Client: The target is the E3 ubiquitin-protein ligase Ufd4 from Acropora, possibly a single domain of it: MNPLRTGIIRATRSSDERGTARLILENELEGGIVNTTMARSYSWWCVDLTENYVLYLTHYTLRHGQQHRSSFLSNWRLEGSVDGCKWTTLKNHRNDCGLANCETNSIYCTCTWAIDNHCNAFRYFRILQTGKNSSGRLGICLSGIELYGMLVEIDS

My starting design is a 65-residue minibinder: MKKKPVWLRVDVDPDGNFRIYLRFLPLEPDPDDFTLEEYREEIAKVLAGRRPWDEELDRVTEVER

Structure prediction before any mutation:
């Protein structure tokens, strides 16, 4: 049986709407960003569990987007939403070095964070970049995210 | 409502497509009786014993139009 009854979990990112081949591989928006407003620093990845599910998130893991140890995501928020419009911050990462300090014996660097005792479940989860990465650039260089928690199926 | 301990993996392949995997964790006893804090504790134990991306997961993929 398909573990999700009515749909396919969606994953989207900001580059899908305005992307180039370069953004697909590294998820960066550098180049063509010329203004000084914070709107140009808002690259994002979003997971939508569909209308049939919500998740009480307990932990999550990010995997860096390349084998090289450069351009690690360093400034971002993890956010949750019930409607895809209003977002609750689940964890704020400011100059976080977790992806830079991983074991060198992995193919890709990973880091796992616990979510402090949050009582709300969400349908949507997103990574929203809030500042430059470890190379001083905008854009999200990830190859994966894992979400861990208690999935609640909403019966119809 | 049914409650299930999970991990959900979203990967990006070289072509930039998302691949989505879902696994239900085999927690004992029956996880339907767990509180959120009990789930958190059990998930923390599972995570302490693994390295991320060392395990295969069942796949759930977004449908292209």
């Amino acid at each position: 049986m398909n573990p999700l009854r009515t749909g396919i979990i969606r994953a989207t990112r900001s580059s899908d709407e305005r992307g180039t081949a370069r953004l697909i591989l590294e998820n960066e928006l550098e180049g063509g960003i010329v203004n000084t407003t914070m709107a140009r620093s808002y690259s994002w990845w979003c997971v939508d569990l569909t209308e049939n599910y919500v998740l009480y998130l307990t932990h999550y893991t990010l995997r860096h987007g390349q084998q090289h140890r450069s351009s690690f995501l360093s400034n971002w928020r993890l956010e949750g939403s019930v409607d895809g419009c209003k977002w609750t911050t689940l964890k704020n990462h400011r100059n976080d070095c977790g992806l830079a300090n991983c074991e060198t014996n992995s193919i890709y660097c990973t880091c796992t964070w616990a979510i402090d005792n949050h009582c709300n479940a969400f349908r949507y989860f997103r990574i929203l970049q809030t500042g430059k990465n470890s190379s001083g650039r905008l854009g999200i260089c990830l190859s994966g995210i894992e979400l861990y928690g208690m999935l609640v199926e909403i019966d119809s | 409502m049914k409650k299930k301990p999970v991990w959900l993996r979203v990967d990006v392949d070289p072509d930039g497509n998302f691949r989505i995997y879902l696994r239900f964790l085999p927690l004992e006893p029956d996880p339907d009786d767990f509180t959120l804090e009990e789930y958190r504790e059990e998930i923390a134990k599972v995570l302490a014993g693994r390295r991320p991306w060392d395990e295969e997961l069942d796949r759930v993929t977004e449908v292209e139009r």

Where does it sit?

Consultant: Its first strand pairs, backbone to backbone, with the target's stretch from S143 to L151. Its second strand lies against target I9 through R13, while a helix and the following loop cover target Y56, T58, H59 and T61. Every structure and binding effect here is computed, and none is measured.

Client: I only have budget for designs that improve binding. Does L22I with E62K qualify?

Consultant: It doesn't; predicted binding is about flat. On the binder's second strand, isoleucine touches target L4 as leucine does, a like-for-like hydrophobic swap. Binder position 62, in a loop, has no lasting target contact with either charge. Neither change is kept.

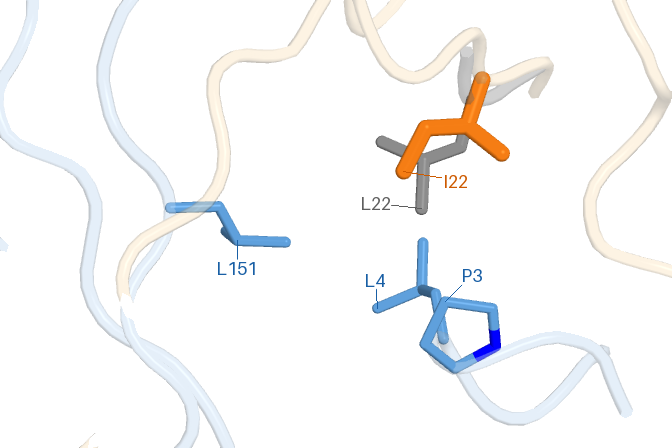
L22I near target P3, L4 and L151, with the old side chain gray, the new one orange and target residues blue. These views use one predicted model apiece and draw its polar contacts as dashes; the description keeps to bonds found in a majority of the models.

Client: Does V6S with I20Y do anything to binding?

Consultant: Yes, it greatly weakens predicted binding, and no reliable pose emerges. Binder V6 normally pairs with target G149 and rests against L151, while binder I20 meets target I9 and R10. Serine gives up hydrophobic surface and tyrosine adds bulk, so either could be responsible.

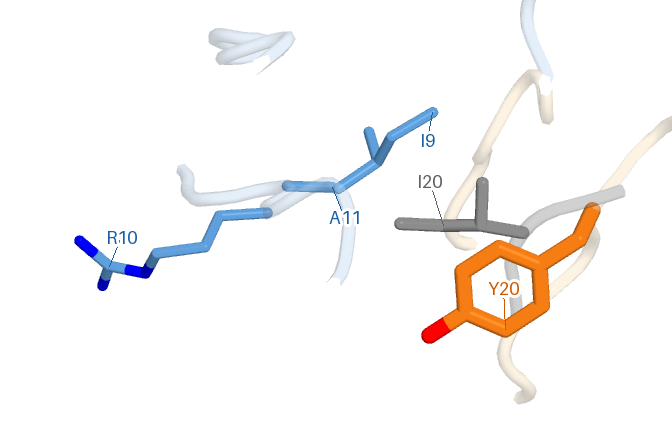
I20Y near target I9, R10 and A11, with the variant laid onto the earlier pose.

Client: With V10W and I20Y, would the binder lose grip?

Consultant: Yes, its modelled grip loosens, and the pose moves. Binder V10 makes a backbone hydrogen bond with target I145, whereas tryptophan only grazes E146. Binder Y20 keeps target I9 but loses R10, and binder V12 loses target W45 and S143. The two large rings may crowd the strand pairing.

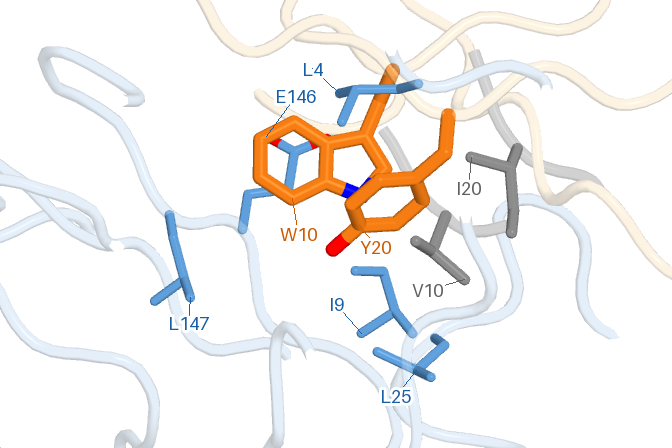
I20Y and V10W near target I9, E146 and L147, with the old binder laid onto the new pose.

Client: How does binding shift, if at all, with G16V and R40L?

Consultant: The prediction shifts sharply downward, with no dependable pose. Binder G16 hydrogen-bonds through its backbone to target R13, and valine may not suit its backbone shape. Binder R40, on the helix, touches target T58 and hydrogen-bonds to the backbone of I115, which leucine's side chain cannot do. Their effects can't be separated here.

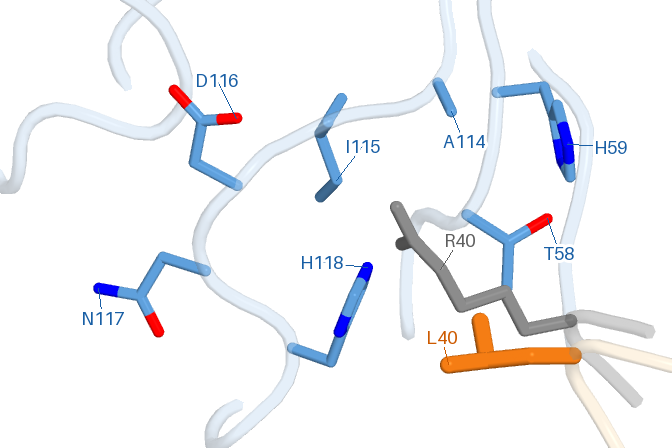
R40L near target T58, I115 and D116.

Client: What's the binding outcome of L8I?

Consultant: A predicted improvement, making this the best design so far. On the binder's first strand, isoleucine keeps the backbone bond with target L147 and the contact with I9, though it no longer nestles against L147. The contacts don't explain the gain, but side chains that branch next to the backbone generally suit strands. L8I carries forward.

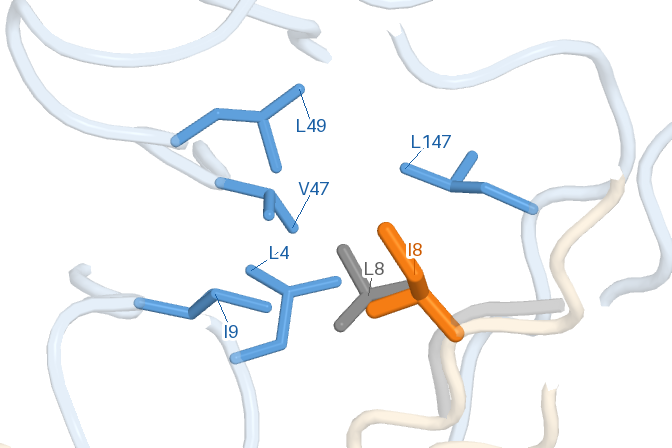
L8I near target I9, V47 and L147.

Client: Does V60I earn a place in my budget?

Consultant: It doesn't; expected binding is essentially flat. In the best design so far, this binder loop valine lies against target L4 and R5. Isoleucine only brushes L4, so its extra carbon buys no contact.

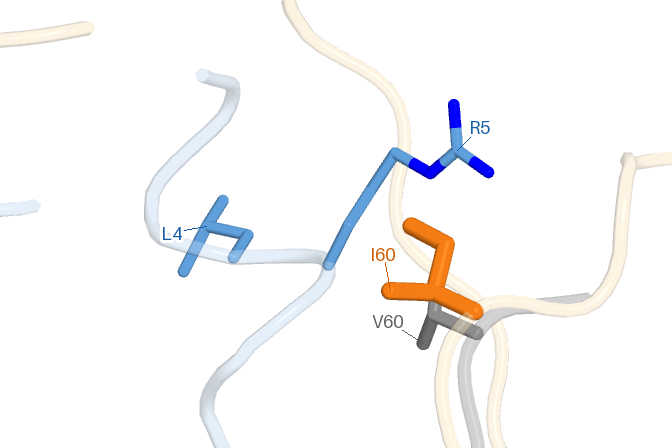
V60I near target L4 and R5.

Client: Do L22M and P52L together affect binding?

Consultant: Yes, they weaken it in the prediction, and the binder repositions. Methionine keeps target L4 and adds P3. Binder P52 sits against target T61 and T110, whereas leucine finds no stable contact. Losing proline's rigidity may unsettle that loop, though neither change is isolated.

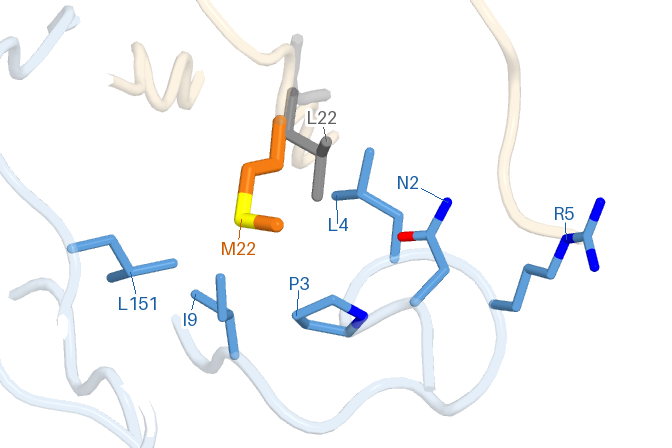
L22M near target P3, L4 and I9.

Client: Would D11E loosen the grip?

Consultant: No, the predicted grip stays about the same. Either acid on the binder's first strand forms a salt bridge with target R63, so the extra length seems tolerated. Binder P52 loses target T61 at no evident cost. D11 stays.

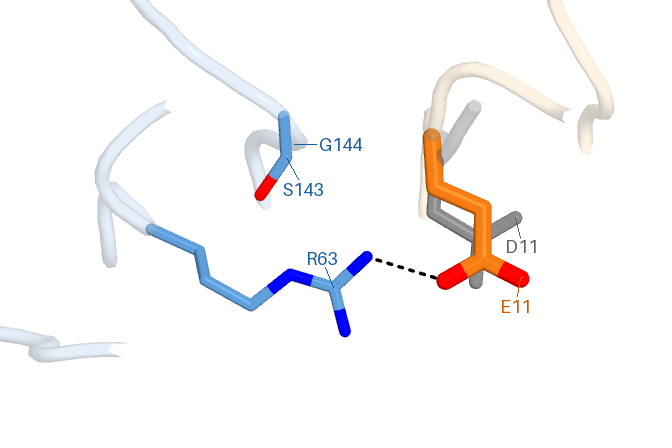
D11E near target R63, S143 and G144.

Client: Which way, if any, does binding move with F18Y and R40A?

Consultant: Far downward, by prediction. Binder F18 lies against target A11, T12, R13 and W45; in the altered pose, tyrosine meets R22 instead. Alanine touches target Y148 in place of arginine's T58 and I115. Binder R9 also loses its salt bridge with target E146. An ill-fitting hydroxyl or the missing arginine could each be the cause.

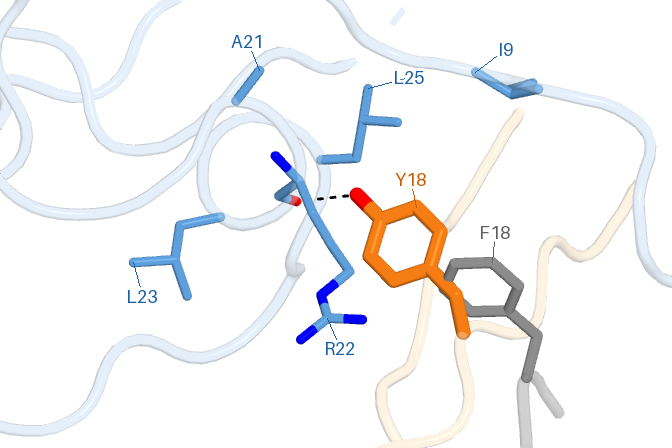
F18Y near target A21, R22 and L23, with the old binder laid onto the new pose.

Client: And the outcome of R50K?

Consultant: A predicted reduction. From its binder loop, R50 forms a salt bridge with target E146 and a hydrogen bond with Y148. Lysine holds neither, and binder P52 loses target T110. Charge alone seems insufficient; arginine's longer reach and broader hydrogen-bonding tip may matter.

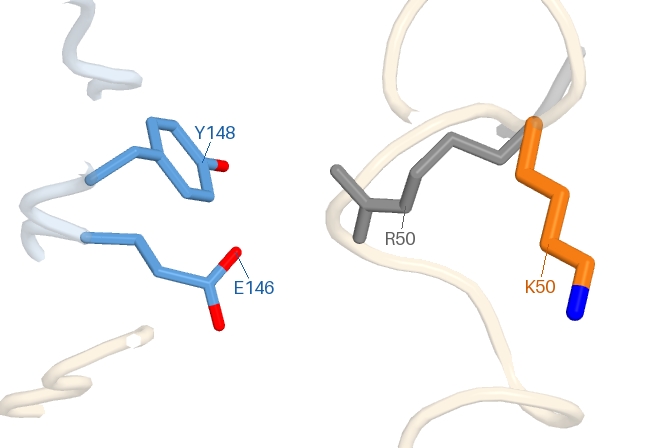
R50K near target E146 and Y148.

Client: Does L36V with W53F qualify for my budget?

Consultant: It qualifies; predicted binding goes up. On the helix, valine keeps target Y56 and also meets M150. In the loop, phenylalanine covers the same target patch as tryptophan, T61, R63, T110 and G144 through E146, and adds a hydrogen bond from its backbone to E146. Binder K3 gains target Y56 and V152, although binder R50 loses its salt bridge, so that bridge isn't indispensable. The smaller side chains may seat better, but neither earns the credit alone. Both join L8I in the best design so far.

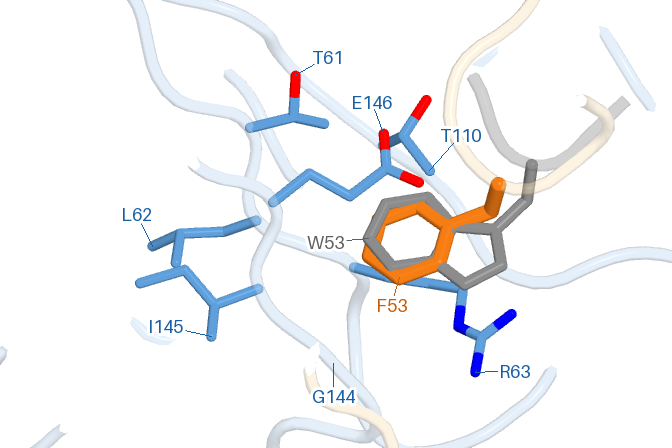
W53F near target T61, R63, T110 and E146.

Client: Do W7V and F18L do anything at all?

Consultant: Not really, they're predicted to be neutral, and aren't kept. Valine still touches target E146 and Y148, without tryptophan's hydrogen bond to E146. Leucine retains all of phenylalanine's partners, and binder R50 regains its salt bridge. In this pairing, at least, neither position needs a ring.

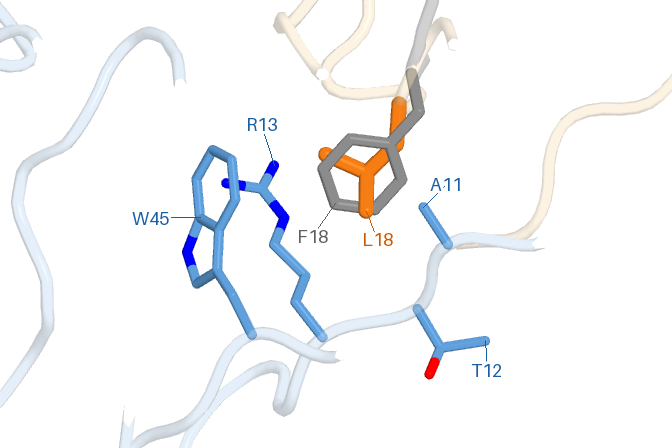
F18L near target A11, T12, R13 and W45.

Client: Would V12E cost the binder its hold?

Consultant: Yes, the modelled hold loosens greatly. Binder V12, on the first strand, rests on target W45 and pairs with the backbone of S143. Glutamate does neither, ending up in a displaced pose with a salt bridge to target R22 and close to the like-charged E26. A charge probably makes a poor substitute for hydrophobic contact with W45.

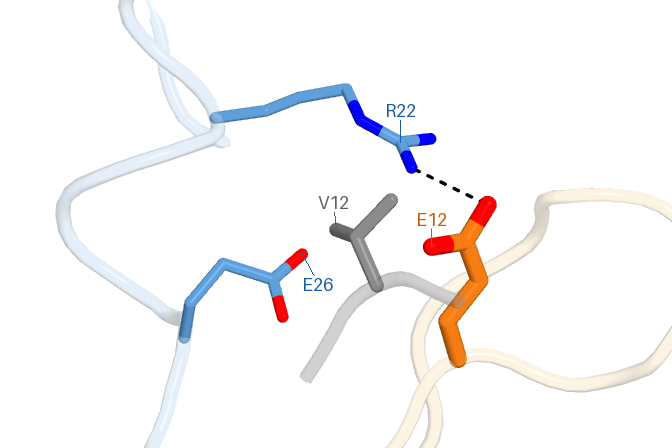
V12E near target R22 and E26, with the old binder laid onto the new pose.

Client: Can you tell me whether binding shifts with K4R and L22Y?

Consultant: It doesn't shift appreciably in the prediction. Binder position 4 bonds to target L151 through its backbone, which arginine does too. Tyrosine keeps target L4, adds R5 and hydrogen-bonds to N2. There appears to be room for a ring here, but the added contacts bring no net gain, and neither change is kept.

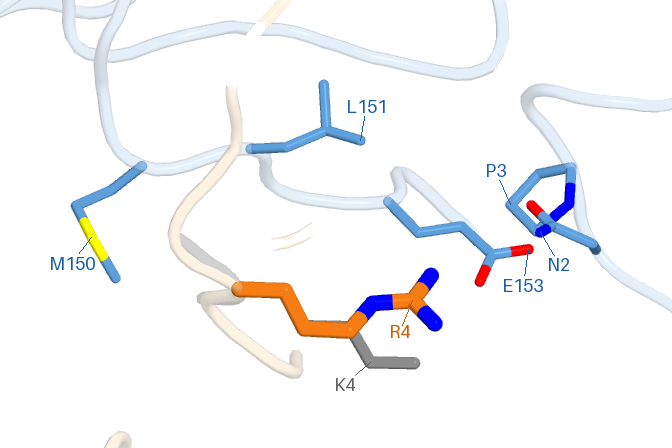
K4R near target M150, L151 and E153.

Client: What's the outcome of R9M with L22I?

Consultant: A large predicted reduction. Methionine still lies against target E146 but cannot form arginine's salt bridge. Isoleucine keeps target L4 and adds I9. Since L22I appears in an earlier neutral design, the lost charge is the likelier cause, though that is an inference across different backgrounds.

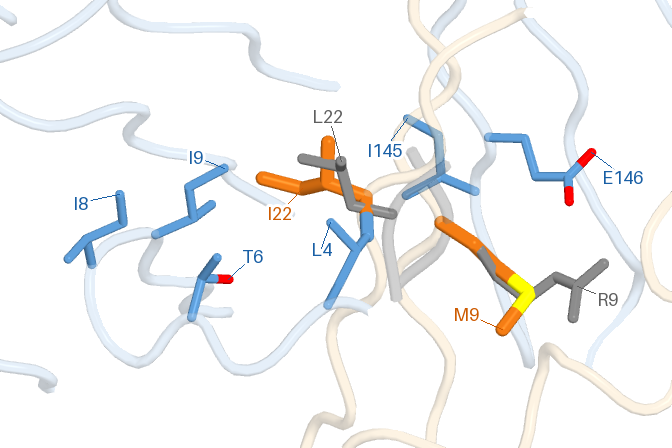
L22I and R9M near target L4, I9 and E146.

Client: Is V10F with I43L worth my budget?

Consultant: No, expected binding falls steeply, and the pose changes. Binder V10 touches target V47 and pairs with I145; phenylalanine keeps no lasting contact. On the helix, position 43 trades target G149 for H59 and Y148. As with V10W, a ring accompanies broken strand pairing, suggesting limited room, although both designs carry a second change.

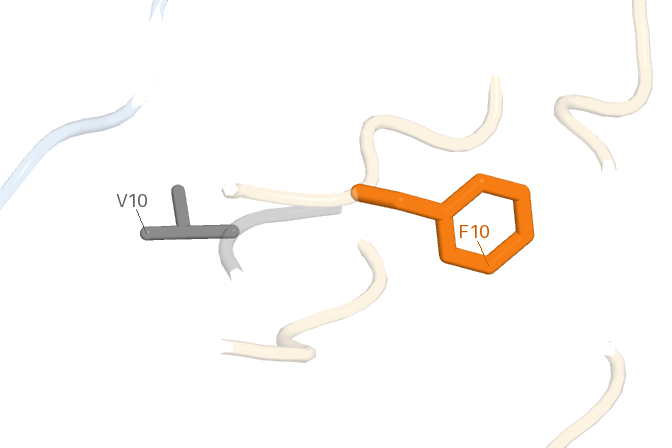
V10F, with the old binder laid onto the new pose and no target residue close enough to draw.

Client: Does V60I do anything now that L36V and W53F are in place?

Consultant: Yes, it weakens predicted binding. Valine now only skims target L4, isoleucine has no consistent contact, and the binder moves. So faint a contact hardly explains the drop, but a change that is neutral in one design can evidently cost something in another.

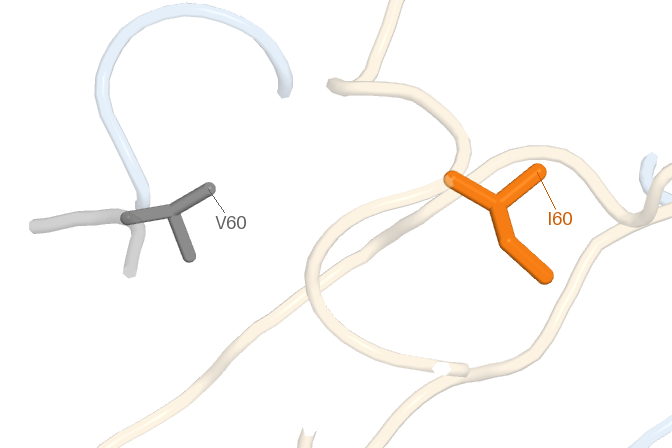
V60I, with the old binder laid onto the new pose and no target residue within drawing range.

Client: Would the grip slip with K4N and R9N?

Consultant: Yes, the computed grip loosens badly. Binder N4 keeps the backbone bond with target L151. Binder N9 hydrogen-bonds to target E146, but the salt bridge is gone. The pose shifts, and binder V10 and V12 lose target V47 and W45. Alongside R9M, this suggests that position 9 needs its positive charge, though neither design isolates it.

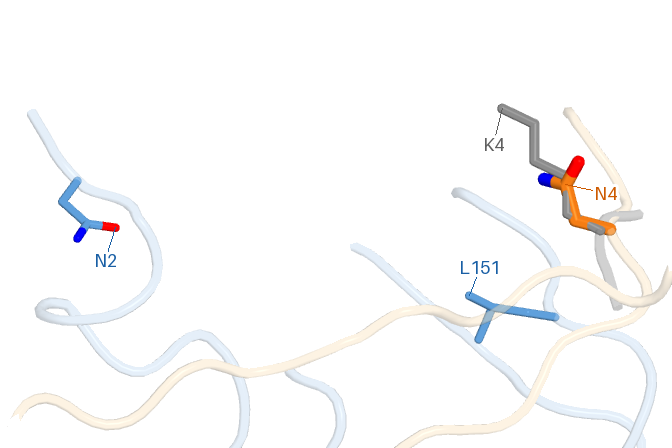
K4N near target N2 and L151.

Client: How does binding shift, if at all, with V12A?

Consultant: It shifts far downward in the prediction. Alanine keeps the backbone bond with target S143 and still touches W45, while binder K3 loses target Y56, so the contacts say little about the size of the drop. Taken with V12E, it suggests that this spot needs valine's hydrophobic bulk, and perhaps its preference for strands.

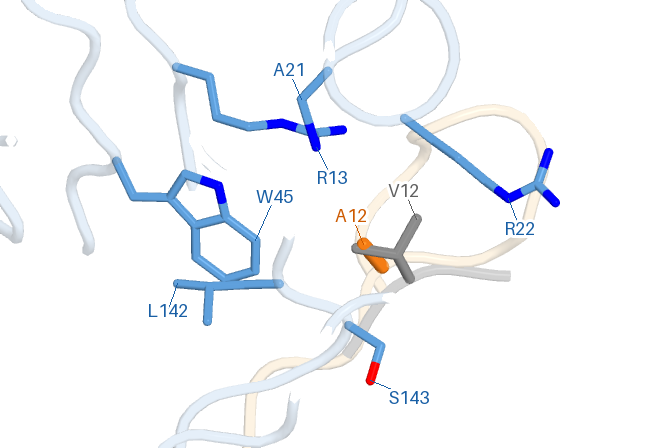
V12A near target R13, W45 and S143.

Client: Which design is best overall?

Consultant: The one with L8I, L36V and W53F. It is predicted to bind far better than the start, and its modelled interface is confident. Its sequence is: MKKKPVWIRVDVDPDGNFRIYLRFLPLEPDPDDFTVEEYREEIAKVLAGRRPFDEELDRVTEVER

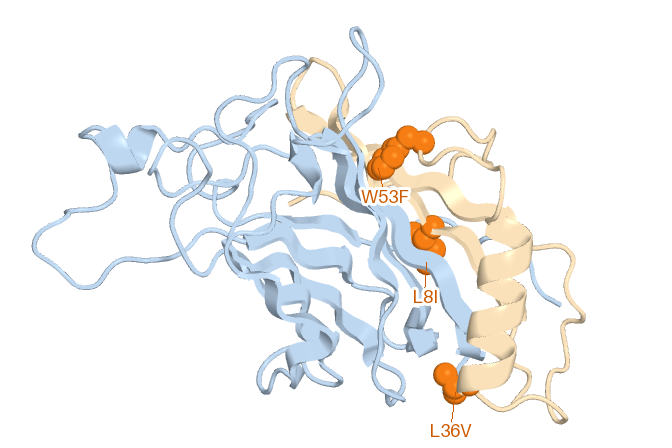
The final complex, with the target pale blue, the binder pale orange and side chains that differ from the start as orange spheres.

Client: So what does this target want from a binder?

Consultant: The predictions favor a strand whose positions 4, 6, 8, 10 and 12 pair with the backbone of target L151, G149, L147, I145 and S143. Compact, branched hydrophobic side chains suit it: isoleucine at 8 and valine at 6, 10 and 12, with the clearest evidence at 8 and 12. Binder R9 supplies a positive charge for target E146, and arginine is favored over lysine at binder position 50.

Around that strand, they favor phenylalanine or leucine at binder position 18 against target W45, and valine at 36 over target Y56 and M150, together with phenylalanine at 53 over target T61, R63 and T110. Binder G16, I20, P52 and R40, which ends up bridging to target D116, are best retained, though the evidence comes only from paired changes. Binder position 22 appears tolerant, and 11 accepts either acid.

The predictions argue against rings at binder position 10, glutamate or alanine at 12, an uncharged residue at 9, and isoleucine at 60.